# Reshaping a nanobody against a Solitalea (2Fe-2S)-binding protein

A glutamate, flanked by an isoleucine and a tryptophan, marks a strand of our target, a (2Fe-2S)-binding protein from Solitalea. Every structure here is computed, and every outcome is a prediction drawn from those structures, not a measurement.

Target: MAEKWIRIDSIEWIKTDVAQNYSIGISIINGRKVCIVKTGEELHAVQNSCPHAGGNLSHGWMEENMLICPIHRHKYNLLTGRGAEQQGDCLKTYELKQTDEGVFIKFTRSFLNPFNWFK

Starting nanobody: QVQLQESGGGLVQAGGSLRLSCTVSGRTYGTTSMGWFRQAAGKGREFVAAMGSILGRTYHTDSVKGRFTISKDSAKNTMYLQMNSLKPEDTAVYYCAHINLLSTPYDVDGADNWGQGTQVTVSS

Here is the predicted structure of the unmutated complex.
Amino acid sequence: MAEKWIRIDSIEWIKTDVAQNYSIGISIINGRKVCIVKTGEELHAVQNSCPHAGGNLSHGWMEENMLICPIHRHKYNLLTGRGAEQQGDCLKTYELKQTDEGVFIKFTRSFLNPFNWFK
Amino acid sequence: QVQLQESGGGLVQAGGSLRLSCTVSGRTYGTTSMGWFRQAAGKGREFVAAMGSILGRTYHTDSVKGRFTISKDSAKNTMYLQMNSLKPEDTAVYYCAHINLLSTPYDVDGADNWGQGTQVTVSS
Repeated sequence: MAEKWIRIDSIEWIKTDVAQNYSIGISIINGRKVCIVKTGEELHAVQNSCPHAGGNLSHGWMEENMLICPIHRHKYNLLTGRGAEQQGDCLKTYELKQTDEGVFIKFTRSFLNPFNWFK
Repeated sequence: QVQLQESGGGLVQAGGSLRLSCTVSGRTYGTTSMGWFRQAAGKGREFVAAMGSILGRTYHTDSVKGRFTISKDSAKNTMYLQMNSLKPEDTAVYYCAHINLLSTPYDVDGADNWGQGTQVTVSS
């Protein structure tokens, strides 16, 4: 599949926890809401919609390296996207790179024939 | 290059009102918010009000809360600061700026792309 690095134009930080040294925010990239989490100096990007019930993950919180959905408190490993042991689900994660010229997010796109783009 | 241009300053009596404008030209990226800061003579720049770049959440410093309102008109690429019930202590040069992507939405140390400033003078 073809991969493309897209510069993140904006992140609006919704929650900052100084004691646990993290922030959670939201960005919109190619029309898609993406949840951004800053832990110390590291950035992580995951889908914003919780796989369980569609909750808004950017309104959740962190416990260690687990992102907690605010609706039913489902937990997801921020590094791997894997849900907690009993959940059987996972989040889509996105690769990020921080450079002197900006923060970039990697997207995968289909290069199938144009007819498939409308399905 | 992003350019920010402030306007609307002037001389006003205490209790009066002014509306400042900040017009944005050029492409903007790498921000968390856009905000108003002010600098009184002999002092550093301090935060006044800001608006987040995605959801539009607003932030105001305590001394202006209830008196100043930040807003924007996206069609005109313009951010406003409505200043009511002005006090002599509000006298300063007012600047607009973008706040860096990774900074908190009201952090003066994360602000850049400063405009030229507009003077607001409030007489007693």

Numbering runs sequentially along each chain, not by an antibody scheme. Residues are the nanobody's unless assigned to the target. Each mutant is built from and compared with the incumbent, the best design so far.

## Met55 and Ile102

Q: What follows from methionine in place of Leu55 and isoleucine in place of Leu102?

A: Predicted binding is much weaker. Leu55 in CDR2 lies against target Glu12, Ile14 and Ile26, and Leu102 in CDR3 against target Leu43. Both replacements are hydrophobic, but the mutant has no reliable pose to explain the loss.

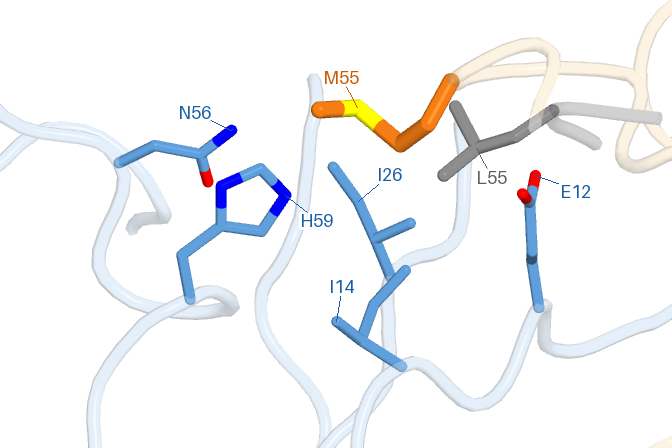
Methionine in place of Leu55 near target Glu12, Ile14 and Ile26, with the old side chain gray, the new orange and the target blue. In every panel, a dashed line is a polar contact in that particular model; some don't hold up in repeat predictions, and the text doesn't count them.

## Ser31 and Pro102

Q: How about serine in place of Thr31 and proline in place of Leu102?

A: Predicted affinity decreases sharply. Thr31 in CDR1 pairs backbone to backbone with target Asp9 and Ile11. Serine could do likewise, while proline may constrain CDR3, but the pose is too uncertain to assign blame.

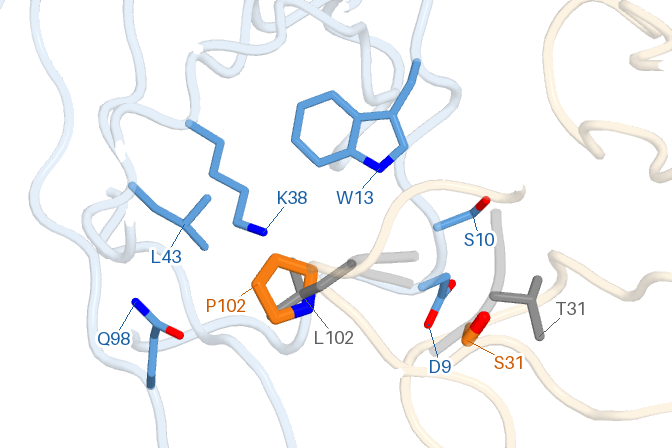
Ser31 and Pro102 with target Asp9, Ser10 and Leu43.

## Ala32 and Val54

Q: What comes of alanine in place of Thr32 and valine in place of Ile54?

A: Predicted affinity increases, making this the incumbent. Alanine gives up threonine's hydrogen bond to target Ile11 and its packing against target Trp13. Valine keeps isoleucine's contacts with target Ser10, Glu12, Ile26 and Ile28, and adds target Ile11 and Ser27. Smaller side chains may let the loops settle closer, though neither change is tested alone.

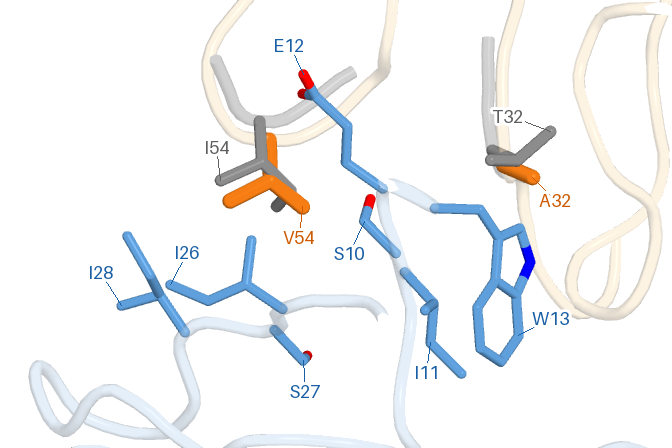
Ala32 and Val54 with target Ile11, Trp13, Ile26 and Ile28.

## Lys59 and Pro103

Q: Where do lysine in place of Tyr59 and proline in place of Ser103 lead?

A: The mutant ranks far lower. Both original residues hydrogen-bond with target Trp13. Lysine finds no lasting partner, while proline, which lacks an amide hydrogen, instead rests against target Trp13, Ser23 and Lys38. The pose shifts, and Thr31 loses its backbone pairing.

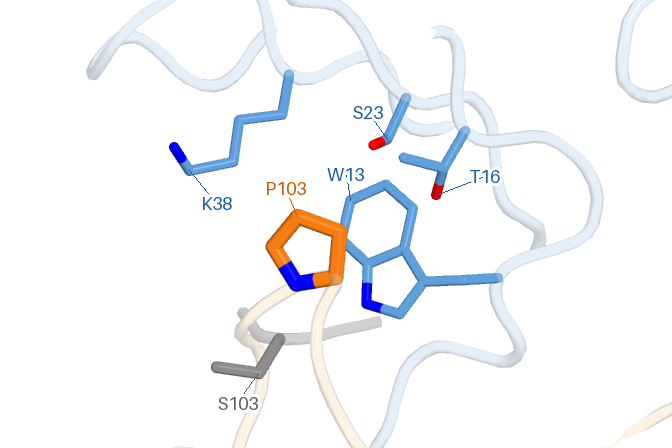
Proline in place of Ser103 near target Trp13, Ser23 and Lys38.

## Thr53 and Val102

Q: What about threonine in place of Ser53 and valine in place of Leu102?

A: Predicted binding is weaker. Threonine turns a glancing CDR2 contact into a backbone hydrogen bond with target Glu12. Valine still meets target Leu43, and its backbone bonds to target Lys38. These contacts do not explain the decline.

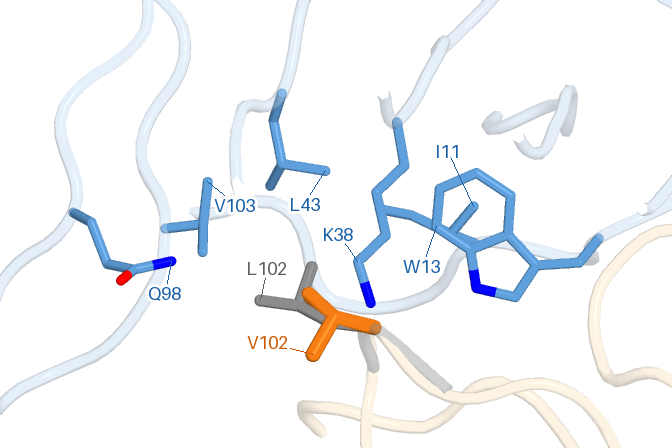
Valine in place of Leu102 near target Lys38 and Leu43.

## Ala54 and Lys103

Q: What happens with alanine in place of Val54 and lysine in place of Ser103?

A: Predicted affinity decreases greatly. Alanine touches only target Glu12, apparently too short to reach target Ile26 and Ile28 as valine and isoleucine do. Lysine also loses serine's backbone bond to target Trp13, so either change could be responsible.

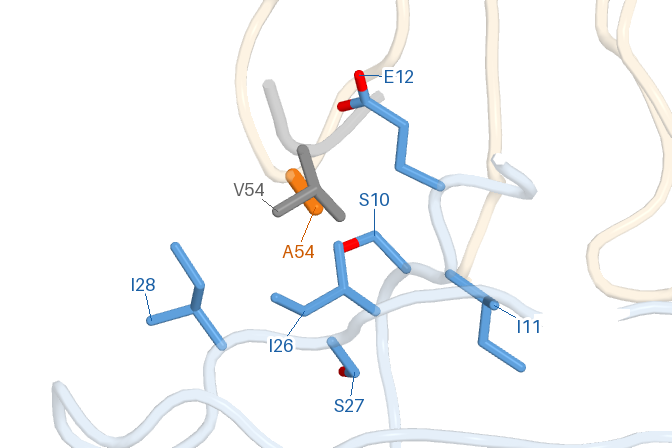
Alanine in place of Val54 near target Glu12, Ile26 and Ile28.

## Phe29 and Gln101

Q: How do phenylalanine in place of Tyr29 and glutamine in place of Leu101 fare?

A: They rank much lower. Phenylalanine gives up tyrosine's contact with target Glu101. In CDR3, glutamine gains a hydrogen bond to the backbone of target Ile8 but loses leucine's packing against target Ser10 and Val103. A polar amide probably suits this largely hydrophobic patch poorly.

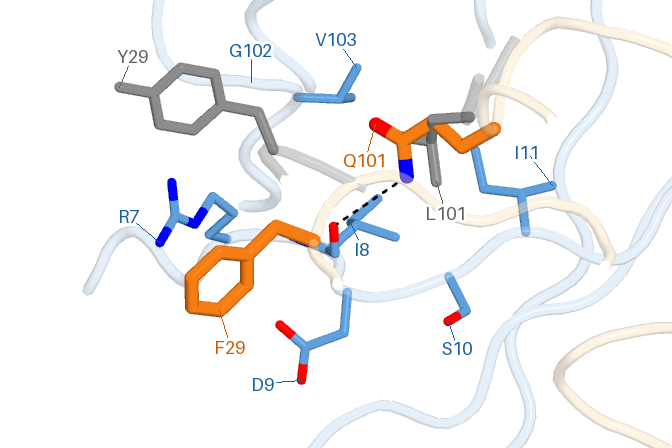
Phe29 and Gln101 with target Arg7, Ile8, Ile11 and Val103.

## Phe57 and Val102

Q: And phenylalanine in place of Arg57, with valine in place of Leu102?

A: Predicted binding is far weaker. No dependable pose emerges. Arg57 in CDR2 lies against target Glu12, so removing its positive charge may hurt, though valine shortens the side chain facing target Leu43 too.

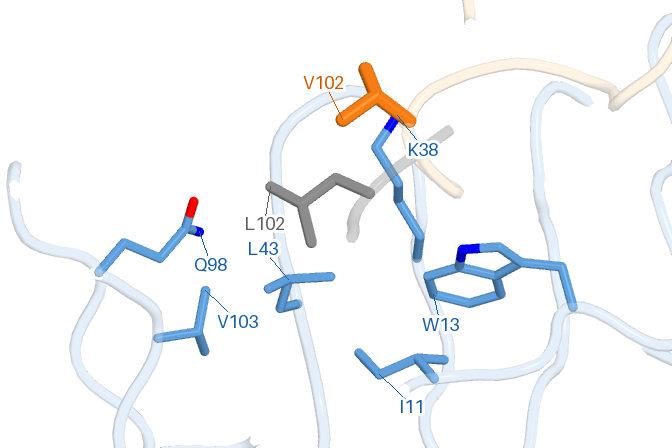
Valine in place of Leu102, laid onto the incumbent's pose, near target Lys38 and Leu43.

## Ser29 and Arg52

Q: What results from serine in place of Tyr29 and arginine in place of Gly52?

A: A large decrease in predicted affinity. Tyr29 meets target Glu101, and Gly52 just grazes target Glu12. Arginine complements that charge but may not fit where glycine sits; without a trustworthy pose, this is conjecture.

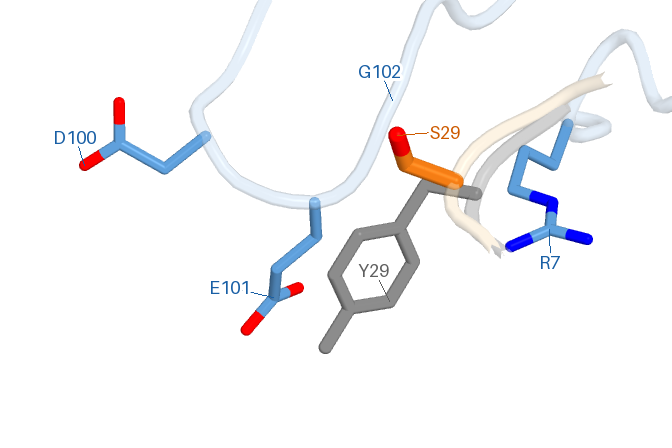
Serine in place of Tyr29 near target Asp100 and Glu101.

## Lys101 and Asp103

Q: What do lysine in place of Leu101 and aspartate in place of Ser103 do?

A: The design ranks far lower. Both original residues bond through their backbones to target Trp13, and the mutant's pose is unresolved. Putting a charge against target Ile11 and Val103 is plausibly costly.

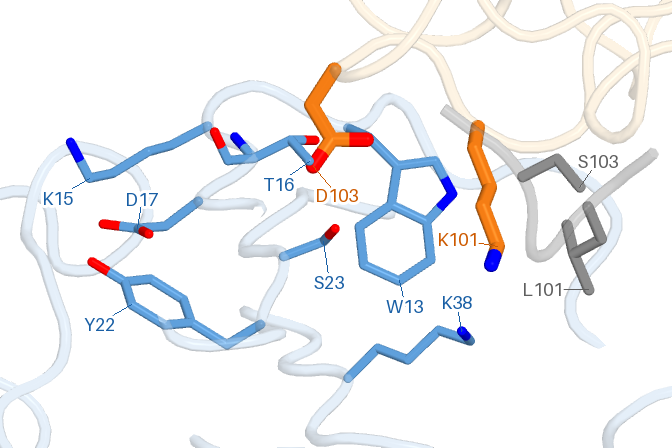
Lys101 and Asp103, laid onto the incumbent's pose, near target Trp13, Thr16 and Lys38.

## Trp101 and Ser104

Q: How does the design respond to tryptophan in place of Leu101 and serine in place of Thr104?

A: Its predicted binding becomes much weaker. Tryptophan keeps leucine's contacts and spreads onto target Ile8, Asp9 and Trp13, but serine loses threonine's hold on target Thr16. Leu102 also leaves target Leu43, suggesting that the bulky ring displaces its neighbor.

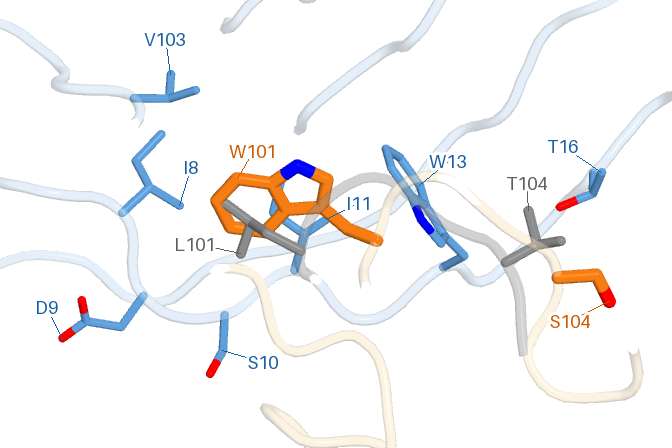
Trp101 and Ser104 with target Ile11, Trp13, Thr16 and Val103.

## Ile31 and Pro101

Q: What is the effect of isoleucine in place of Thr31 and proline in place of Leu101?

A: Predicted affinity decreases steeply. Isoleucine loses the backbone pairing with target Asp9 and Ile11, a reminder that side chains can influence backbone contacts. Proline keeps the bond to target Trp13 but no longer covers target Ile11 and Val103.

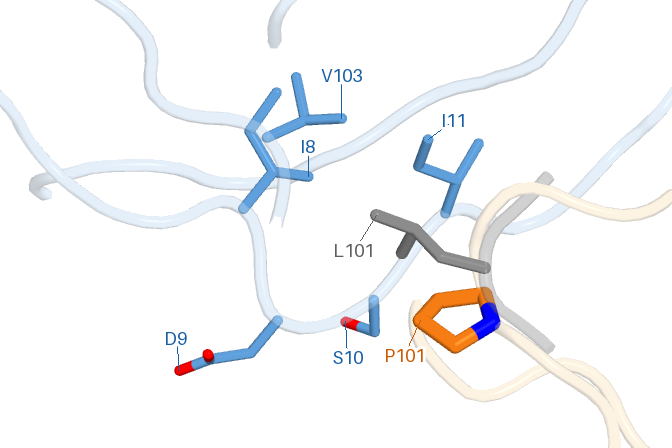
Proline in place of Leu101 near target Asp9, Ser10, Ile11 and Val103.

## Ile32 and Asn57

Q: Where do isoleucine in place of Ala32 and asparagine in place of Arg57 rank?

A: Far lower. Asparagine adds a hydrogen bond to target Glu12 but removes the complementary charge. Isoleucine loses even alanine's light contacts, and Thr31's backbone pairing disappears, perhaps because the larger neighbor pushes CDR1 away.

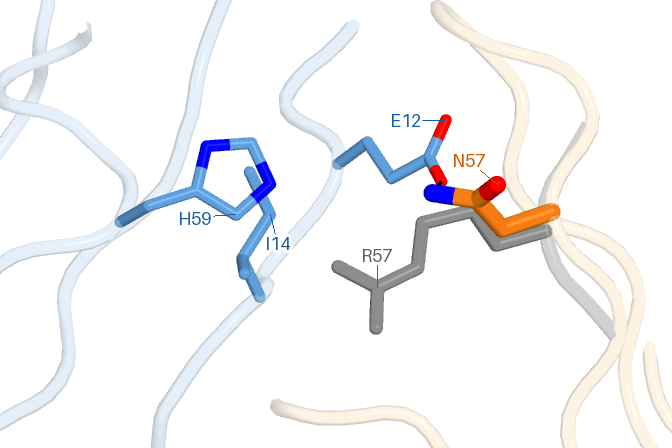
Asparagine in place of Arg57 near target Glu12, Ile14 and His59.

## Leu30 and Gly53

Q: What do leucine in place of Gly30 and glycine in place of Ser53 bring?

A: Much weaker predicted binding. Leucine loses glycine's faint contact with target Asp9, while Gly53, like serine, only brushes the target. Thr31's pairing gives way to a bond with target Ser10, so CDR1 may depend on glycine's flexibility at position 30.

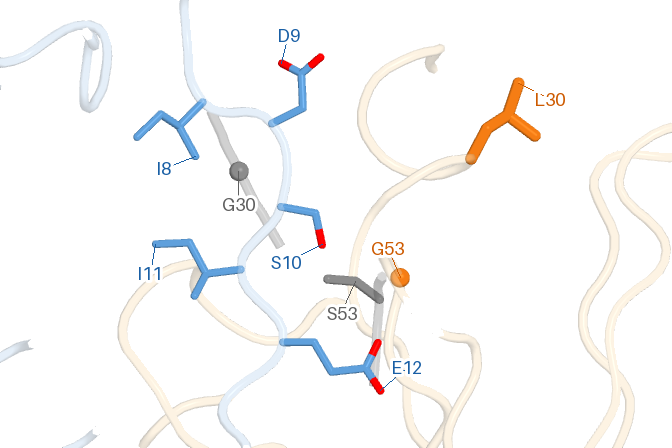
Leu30 and Gly53 with target Asp9, Ser10 and Glu12.

## Asn29 and Trp105

Q: What follows from asparagine in place of Tyr29 and tryptophan in place of Pro105?

A: Predicted affinity increases, and both changes are kept. Asparagine retains the contact with target Glu101 and hydrogen-bonds to the backbone of target Asp100. Tryptophan, like proline, only skims target Trp13. Elsewhere, Arg57 bonds to target His59 and Leu101 reaches target Ile8, while Tyr59 loses its bond to target Trp13. The amide may suit this polar loop, but the credit cannot be divided.

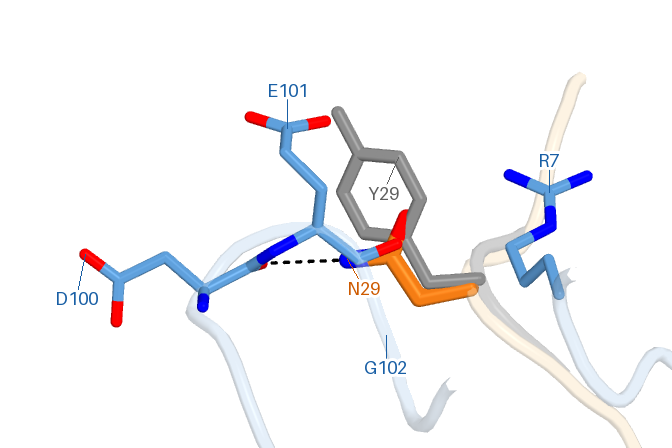
Asparagine in place of Tyr29 near target Asp100 and Glu101.

## The resulting design

The best design carries Asn29, Ala32, Val54 and Trp105. It ranks far higher than the start, with a confidently predicted interface.

Final nanobody: QVQLQESGGGLVQAGGSLRLSCTVSGRTNGTASMGWFRQAAGKGREFVAAMGSVLGRTYHTDSVKGRFTISKDSAKNTMYLQMNSLKPEDTAVYYCAHINLLSTWYDVDGADNWGQGTQVTVSS

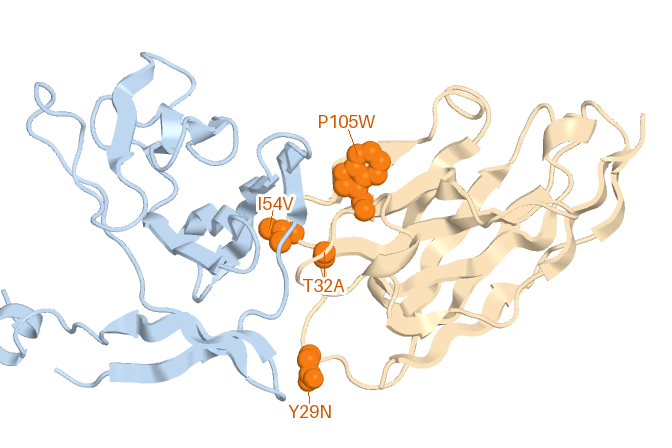
The final complex, with the target pale blue, the nanobody pale orange and the changed side chains as orange spheres.

## What this target wants

The predictions favor backbone hydrogen bonds along the target's Asp9 to Trp13 stretch: Thr31 to target Asp9 and Ile11, residues 54 to 57 around target Glu12, and Leu101 to target Trp13.

Around these, they favor medium-sized hydrophobic side chains: Val54 and Leu55 against target Ile26, Leu101 against target Ile11 and Val103, and Leu102 against target Leu43. Polar partners complete the interface, with Arg57 beside target Glu12 and His59, Asn29 at target Asp100, and Thr104 on target Thr16.

They lean against bulk at positions 30, 32 and 52, alanine at 54, and replacing Thr31, Arg57, Leu101, Leu102 or Ser103. Because every change comes paired with another, these preferences for individual positions remain inferences.